Changing a nanobody against the chaperone FliS

The target is the flagellar secretion chaperone FliS from Paenibacillaceae.

Target sequence: MLSSPLQKYQQSSVKTASPGQLVVMLYDGAIRFVKQGIEAIEHGHIEQANTSLIKAQNVVNELMVTLNFDYPIAAELVRIYEYMIHLLITSNTKKDREPAAEALSYLIDLRESWASIAKPKTSSTTTGMEVRG

Starting nanobody, numbered sequentially along the chain: QVQLVESGGGLVQAGGSLRLSCAASGATSIVEVMTWFRQAPGKEREFVAAVLLKLGITTYLPSVKGRFTISRDNAKNTVYLQMSSLKPEDTAVYYCGGVEGPLVSKPSDVDYWGQGTQVTVSS

Folding the sequences together gives this model.
């Protein structure tokens, strides 16, 4: 069951500023756990690597729960998130930093894209653009 | 600001193909998504396709999936809509749009619009 409070909030006339802040916070958390997992692998700290990479997986699962399927990108994000979870599991199973590094690059790029939504709007965007001849 | 110029529209027979182009200029680094919408006579603008530029993630209106392909030329700030297996119901003015964030589903989500290019599919 998708979160009803999130869906109700997203039906307001305000673009997704508050949900965007939550999404950015989740990306930041996942990024931190992946970085910790990579560092643990590099230093041979196997138990810490396992713990950190599992926490990263859990945060990516939370990202999937936040998706609003009124947006077409949501279905594609599920596929990307599932692939990132696969990468994190592979990294943890083999104790190989490279799959985790790939997942990290996607998390950073996605985080940057969502950061523009999380901030107060200062752009020259107008509400009338959709009616241009 | 960001300017968008569409080209490539025209008249084509059903089953035919067209390739639309959208050239972006100006402050394009703030644009996260490039999108195509279309407007048939008497209808509202309808989402057709989008690409999230950083990751190359593409999305499509279900009725065009498999027939239309959105793509980009990173070096030229140009986005394309390759349309194949065209049907009379695809007849519309096609609009290129730019979005400062990752999310688009409706016209009010679009921050920058092109002038549009007419596509007419004859039976």
């Amino acid at each position: 069951m998708l979160s009803s409070p999130l869906q109700k909030y997203q039906q307001s006339s305000v673009k997704t500023a508050s949900p965007g802040q939550l999404v950015v916070m989740l990306y930041d958390g996942a990024i931190r756990f992946v970085k910790q997992g990579i560092e643990a692998i590099e230093h041979g700290h196997i138990e810490q690597a396992n713990t950190s990479l599992i926490k990263a997986q859990n945060v990516v699962n939370e990202l999937m729960v936040t998706l609003n399927f009124d947006y077409p990108i949501a279905a594609e994000l599920v596929r990307i998130y599932e692939y990132m979870i696969h990468l994190l599991i592979t990294s943890n199973t083999k104790k190989d930093r490279e799959p985790a590094a790939e997942a990290l690059s996607y998390l950073i790029d996605l985080r940057e894209s969502w950061a523009s939504i999380a901030k107060p709007k200062t752009s020259s965007t107008t509400t009338g653009m959709e009616v241009r001849g | 600001q960001v300017q968008l110029v569409e080209s490539g529209g025209g008249l084509v027979q059903a089953g035919g193909s067209l390739r639309l182009s959208c050239a972006a200029s100006g402050a394009t680094s703030i644009v996260e998504v490039m999108t195509w919408f279309r407007q048939a006579p008497g209808k509202e603008r309808e989402f057709v396709a989008a690409v999230l530029l950083k990751l190359g993630i593409t999305t499509y209106l279900p009725s065009v999936k498999g027939r239309f392909t959105i793509s980009r030329d990173n070096a030229k700030n140009t986005v394309y809509l390759q349309m194949s297996s065209l049907k009379p119901e695809d007849t519309a003015v096609y609009y290129c749009g730019g979005v400062e964030g990752p999310l688009v589903s409706k016209p009010s989500d679009v921050d920058y619009w092109g002038q549009g290019t007419q596509v007419t599919v004859s039976s």

All structures, and the effect of each change on binding, are computed rather than measured.

Problem: The first step is L52I, in the nanobody's CDR2. What happens when leucine becomes its isomer?

Solution: Predicted affinity decreases sharply. L52 rests against target I73, whereas the I52 variant cannot be placed reliably on FliS. Both side chains are equally large and hydrophobic, so shape may be the issue: isoleucine branches closer to the backbone. The starting design remains the parent sequence, on which the next change is made.

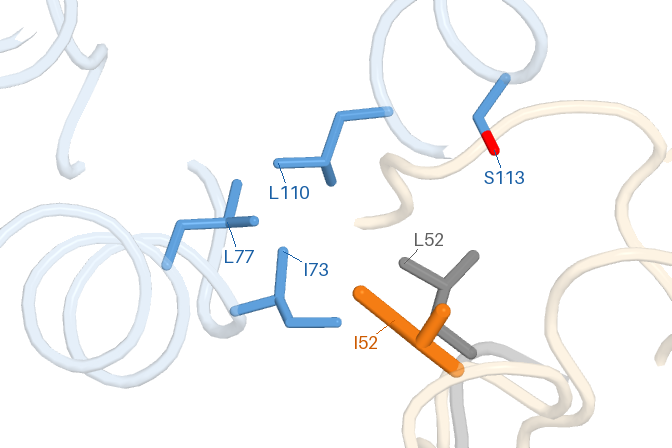
L52I beside target I73, L77, L110 and S113, with the old side chain in gray, the new one in orange and target residues in blue. Dashes in these pictures mark polar contacts in a single prediction; a bond that most other predictions lack is treated as absent in the text.

Problem: E32D shortens an acidic side chain in CDR1 by one carbon. How does the nanobody fare?

Solution: It is a better predicted binder, and becomes the parent sequence. E32 lies against target S113 and hydrogen-bonds to it. D32 still touches S113 but bonds to target S116, about one helical turn along. The shorter side chain may present its carboxylate to these serines with less flexibility to lose.

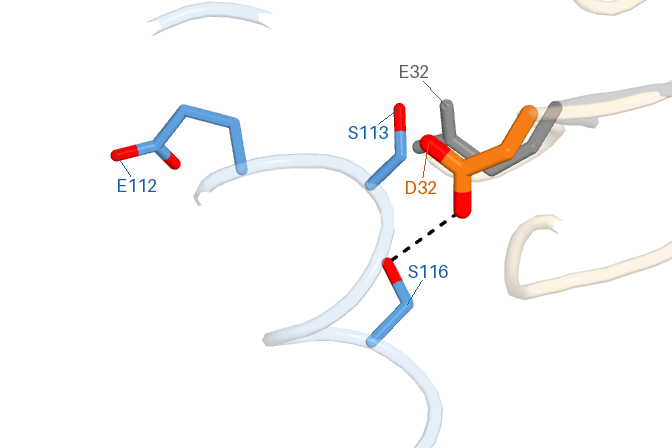
E32D with target E112, S113 and S116.

Problem: What does T58R, which puts a long, positively charged side chain in CDR2, do to the interface?

Solution: The modelled interface improves, and the parent sequence now carries E32D/T58R. Threonine and arginine both only graze target E76, so direct contacts do not explain the gain. Longer-range attraction between arginine and that glutamate is one possibility, although no salt bridge appears.

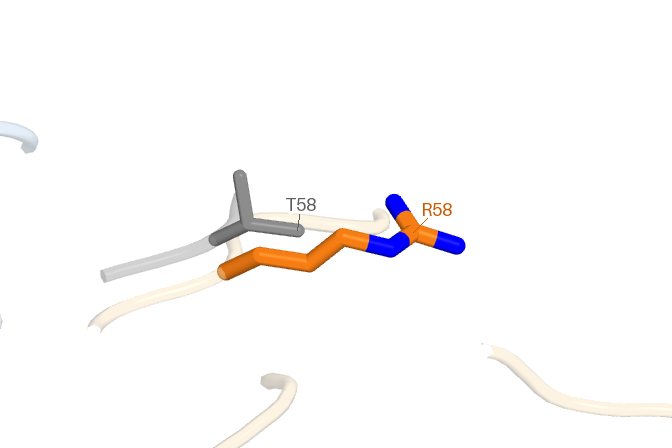
T58R on the nanobody, with no target residue near enough to be drawn.

Problem: How does an aromatic ring compare with leucine in the CDR2 change L55F?

Solution: The variant is predicted to bind far more weakly and is dropped. L55 sits against target Y106, D109 and L110. F55 keeps these neighbours and also reaches target I80, while nanobody D32 gains a hydrogen bond to target S113. Added contacts need not mean a better fit, and the rigid ring may be too bulky for this patch of helical surface.

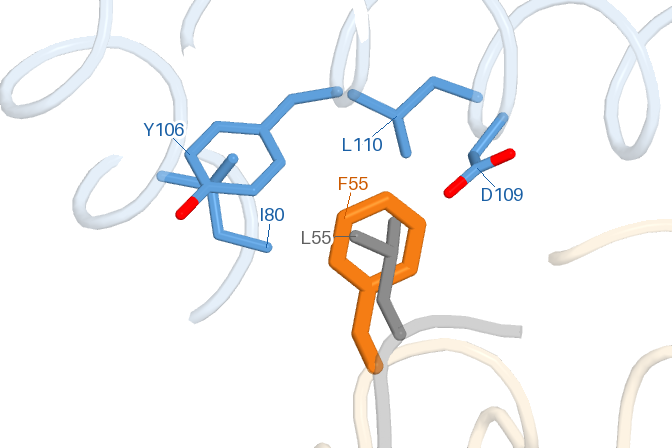
L55F among target I80, Y106, D109 and L110.

Problem: The nanobody has its own D109, in CDR3. What follows from D109F?

Solution: The modelled interface deteriorates badly, so aspartate stays. It makes only glancing contact with target Y71 and K121, yet with phenylalanine there is no dependable model of the complex. Such light contacts do not account for the loss; perhaps the aspartate helps CDR3 hold its shape.

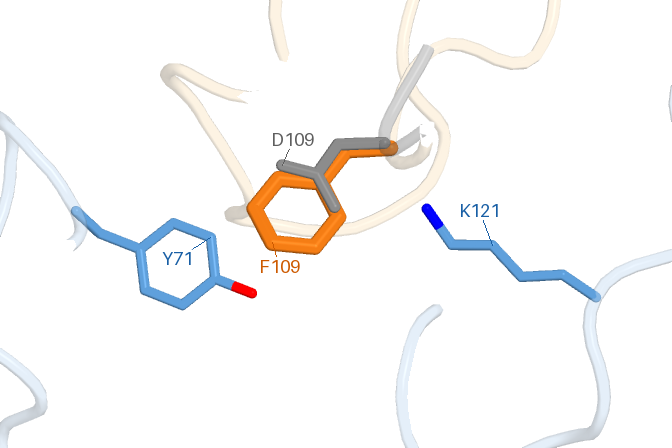
Nanobody D109F, overlaid on the parent's pose, with target Y71 and K121.

Problem: L52F places a large, flat hydrophobic side chain in CDR2. What is the result?

Solution: This is a much poorer predicted binder, and L52 is retained. Leucine's contact with target I73 gives way to an uncertain binding arrangement, as it does with isoleucine. Hydrophobic character alone appears insufficient here.

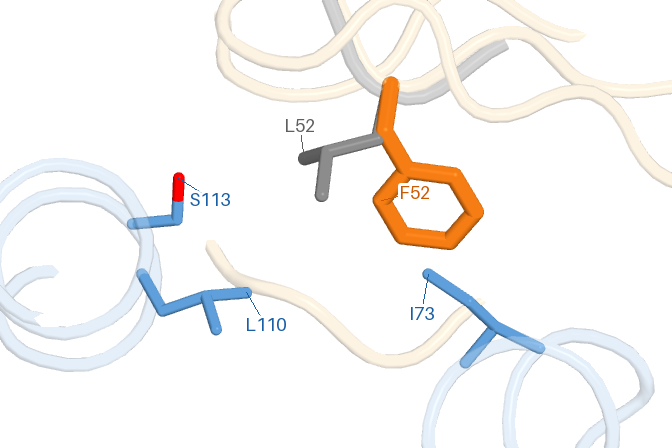
L52F, superimposed on the parent's pose, near target I73, L110 and S113.

Problem: What happens when S105L replaces a small polar residue in CDR3 with a larger nonpolar one?

Solution: The change is predicted to weaken binding greatly and is not kept. S105 touches target Y71, while L105 spreads across target D70, Y71 and P72. The added bulk may crowd this spot, where a target loop runs into a helix.

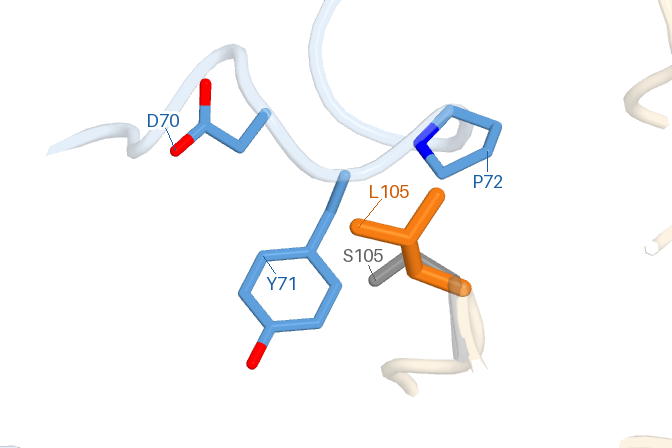
S105L next to target D70, Y71 and P72.

Problem: R58I exchanges the arginine in CDR2 for a branched hydrophobic residue. How do they compare?

Solution: Predicted affinity decreases, and R58 stays in the parent sequence. Either side chain merely brushes target E76, so the contacts again say little. That arginine outperforms both threonine and isoleucine is consistent with a benefit from positive charge.

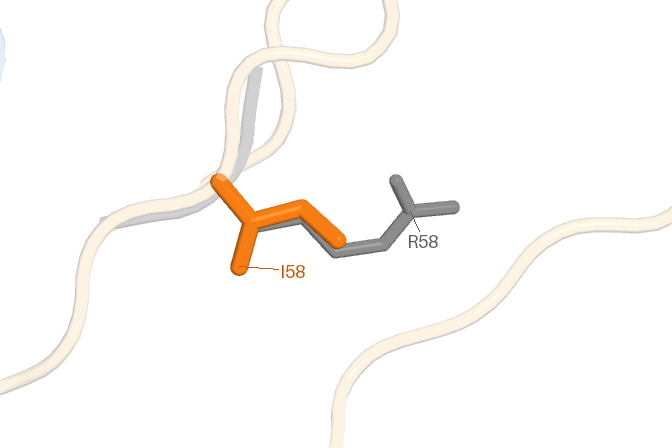
R58I on the nanobody, with no target residue within drawing range.

Problem: With S105R, CDR3 receives a long, basic side chain. What is the effect?

Solution: The nanobody is predicted to bind much more weakly, so serine remains. Like leucine, arginine extends the contact from target Y71 to D70 and P72, and it forms no salt bridge with the acidic D70. Similar losses from such different chemistries suggest that size is the difficulty.

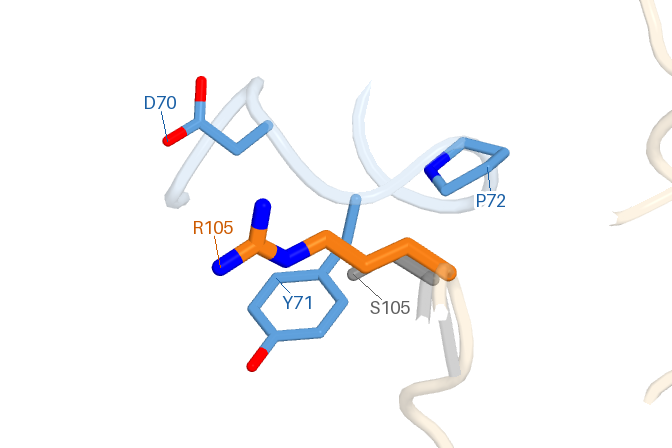
S105R alongside target D70, Y71 and P72.

Problem: And what of S105I, whose side chain branches next to the backbone?

Solution: The modelled interface deteriorates severely, and the change is discarded. Where serine lies against target Y71, the isoleucine variant has no trustworthy placement from which to read contacts. Leucine, arginine and isoleucine are all larger than serine and all lack its hydroxyl, so either feature could matter.

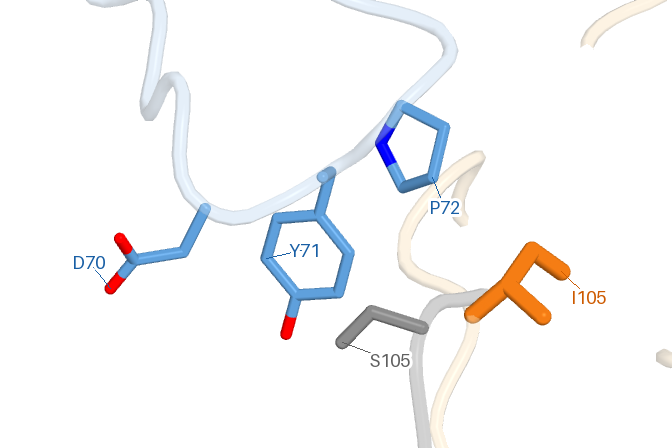
S105I, laid over the parent's pose, with target D70, Y71 and P72.

Problem: L52E brings a negative charge into CDR2. How does this step turn out?

Solution: It gives a far poorer predicted binder, leaving the parent sequence as it is. E52 preserves leucine's contact with target I73 and adds a hydrogen bond to target S113. That bond probably cannot repay the cost of stripping water from a carboxylate beside a hydrophobic residue. Together with L52I and L52F, this suggests that both leucine's shape and its nonpolar character count.

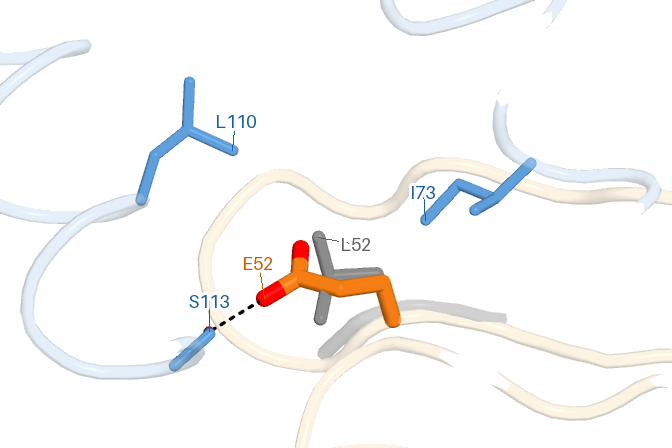
L52E with target I73, L110 and S113.

Problem: D111E lengthens an acidic side chain in CDR3. What does the extra carbon do?

Solution: Predicted affinity decreases steeply, and D111 is kept. The aspartate lies against target K121 and forms a salt bridge with it, whereas glutamate makes no lasting contact with FliS. Keeping a charge therefore does not guarantee keeping its partner, though this step alone cannot show that the lost bridge causes the decline.

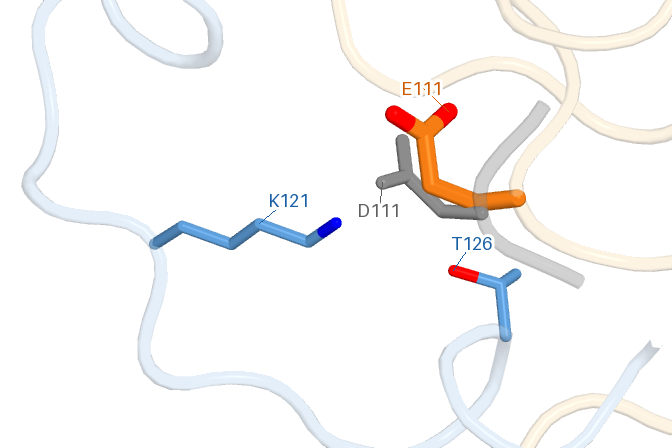
D111E near target K121 and T126.

Problem: What comes of P102R, which trades a rigid CDR3 proline for a flexible, charged residue?

Solution: It is predicted to weaken binding drastically and is set aside. P102 nestles against target S113, W114 and I117; with arginine, the nanobody's position on FliS becomes uncertain. Proline's compact ring plausibly suits this largely hydrophobic helix face, and may also steady the loop.

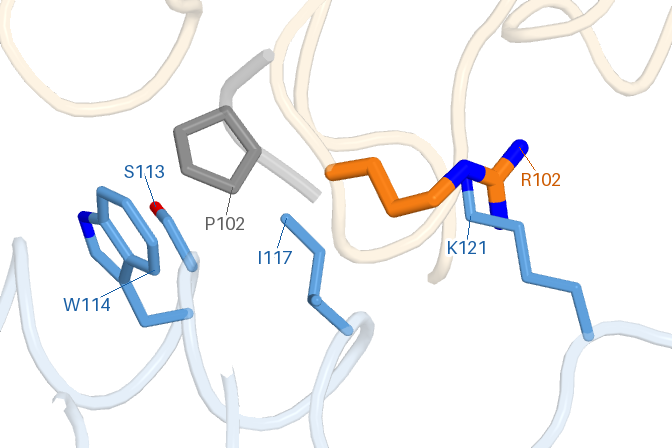
P102R, overlaid on the parent's pose, with target S113, W114, I117 and K121.

Problem: V33M gives CDR1 a longer, unbranched hydrophobic side chain. How does the design respond?

Solution: It is predicted to bind more tightly, and the parent sequence becomes E32D/V33M/T58R. V33 has no consistent contact with FliS, while M33 just reaches target I73. So faint a contact is at best a partial explanation; methionine may also fill space among the nanobody's own loops.

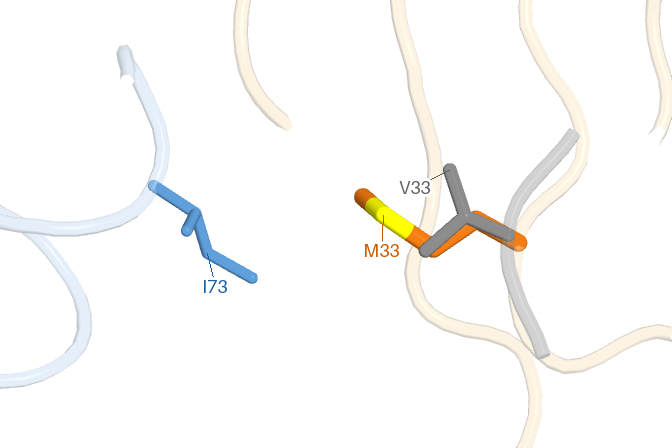
V33M and target I73.

Problem: In T59F, a small CDR2 residue becomes aromatic. What is the outcome?

Solution: The variant is a much poorer predicted binder and is not carried forward. T59 fits against target P72 and I73, but F59 yields no convincing bound arrangement. There may be too little room for a ring at the start of this target helix.

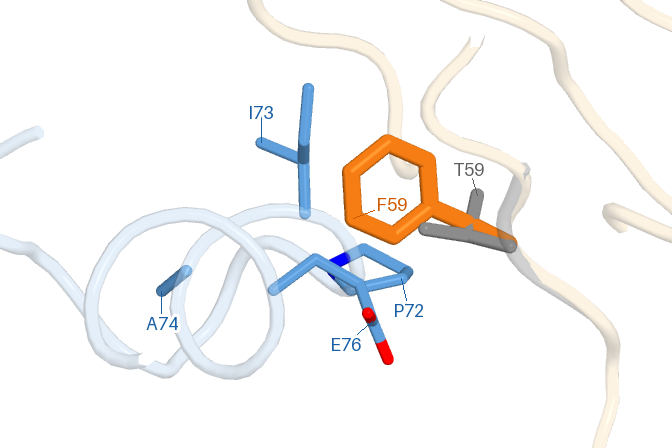
T59F, superimposed on the parent's pose, with target P72, I73, A74 and E76.

Problem: What happens when D111V swaps a CDR3 aspartate for a small hydrophobic residue?

Solution: Predicted affinity is about the same, and the parent sequence keeps D111. Valine loses the salt bridge to target K121 and finds no stable contact in its place. The bridge thus seems dispensable, and its loss alone cannot explain the large decline with D111E, which the contacts leave unresolved.

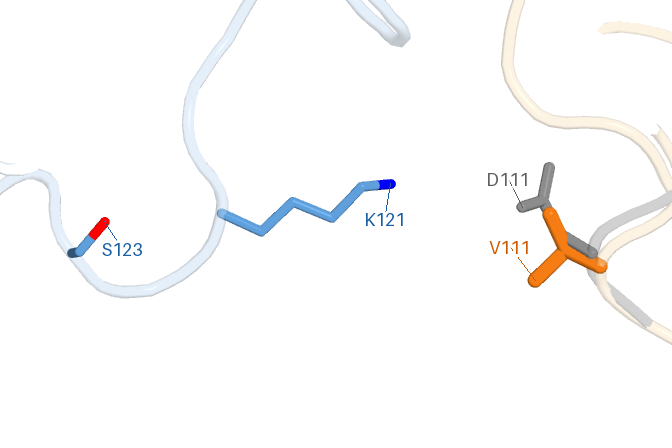
D111V near target K121 and S123.

The best design overall carries E32D/V33M/T58R. It is a far better predicted binder than the starting nanobody, and its interface is modelled with confidence.

Final sequence: QVQLVESGGGLVQAGGSLRLSCAASGATSIVDMMTWFRQAPGKEREFVAAVLLKLGIRTYLPSVKGRFTISRDNAKNTVYLQMSSLKPEDTAVYYCGGVEGPLVSKPSDVDYWGQGTQVTVSS

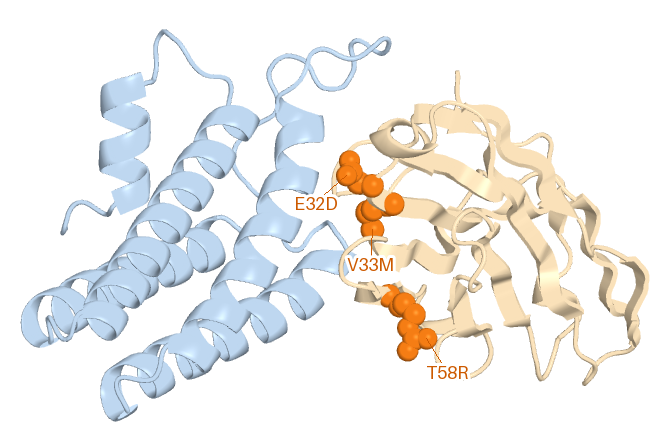
The whole final complex, with FliS in pale blue, the nanobody in pale orange and the side chains of E32D/V33M/T58R as orange spheres.

What, then, does FliS want from a binder? The predictions favor compact, closely fitting side chains against its helices. In CDR2, that means leucine at 52 against target I73, leucine at 55 against target Y106, D109 and L110, and threonine at 59 against target P72 and I73. In CDR3, it means proline at 102 on target S113, W114 and I117, and a small serine at 105 beside target Y71. Nanobody F47, K54, I57 and L103 also line the interface, although no step tests them.

Around these positions, the predictions favor a short acid at nanobody position 32 near target S113 and S116, methionine at 33 and arginine at 58. Aspartate is preferred to phenylalanine at nanobody position 109, while 111 accepts aspartate or valine but not glutamate. They argue against aromatic rings at 52, 55 and 59, isoleucine or glutamate at 52, arginine at 102 and added bulk at 105, even where the new side chain touches more of the target.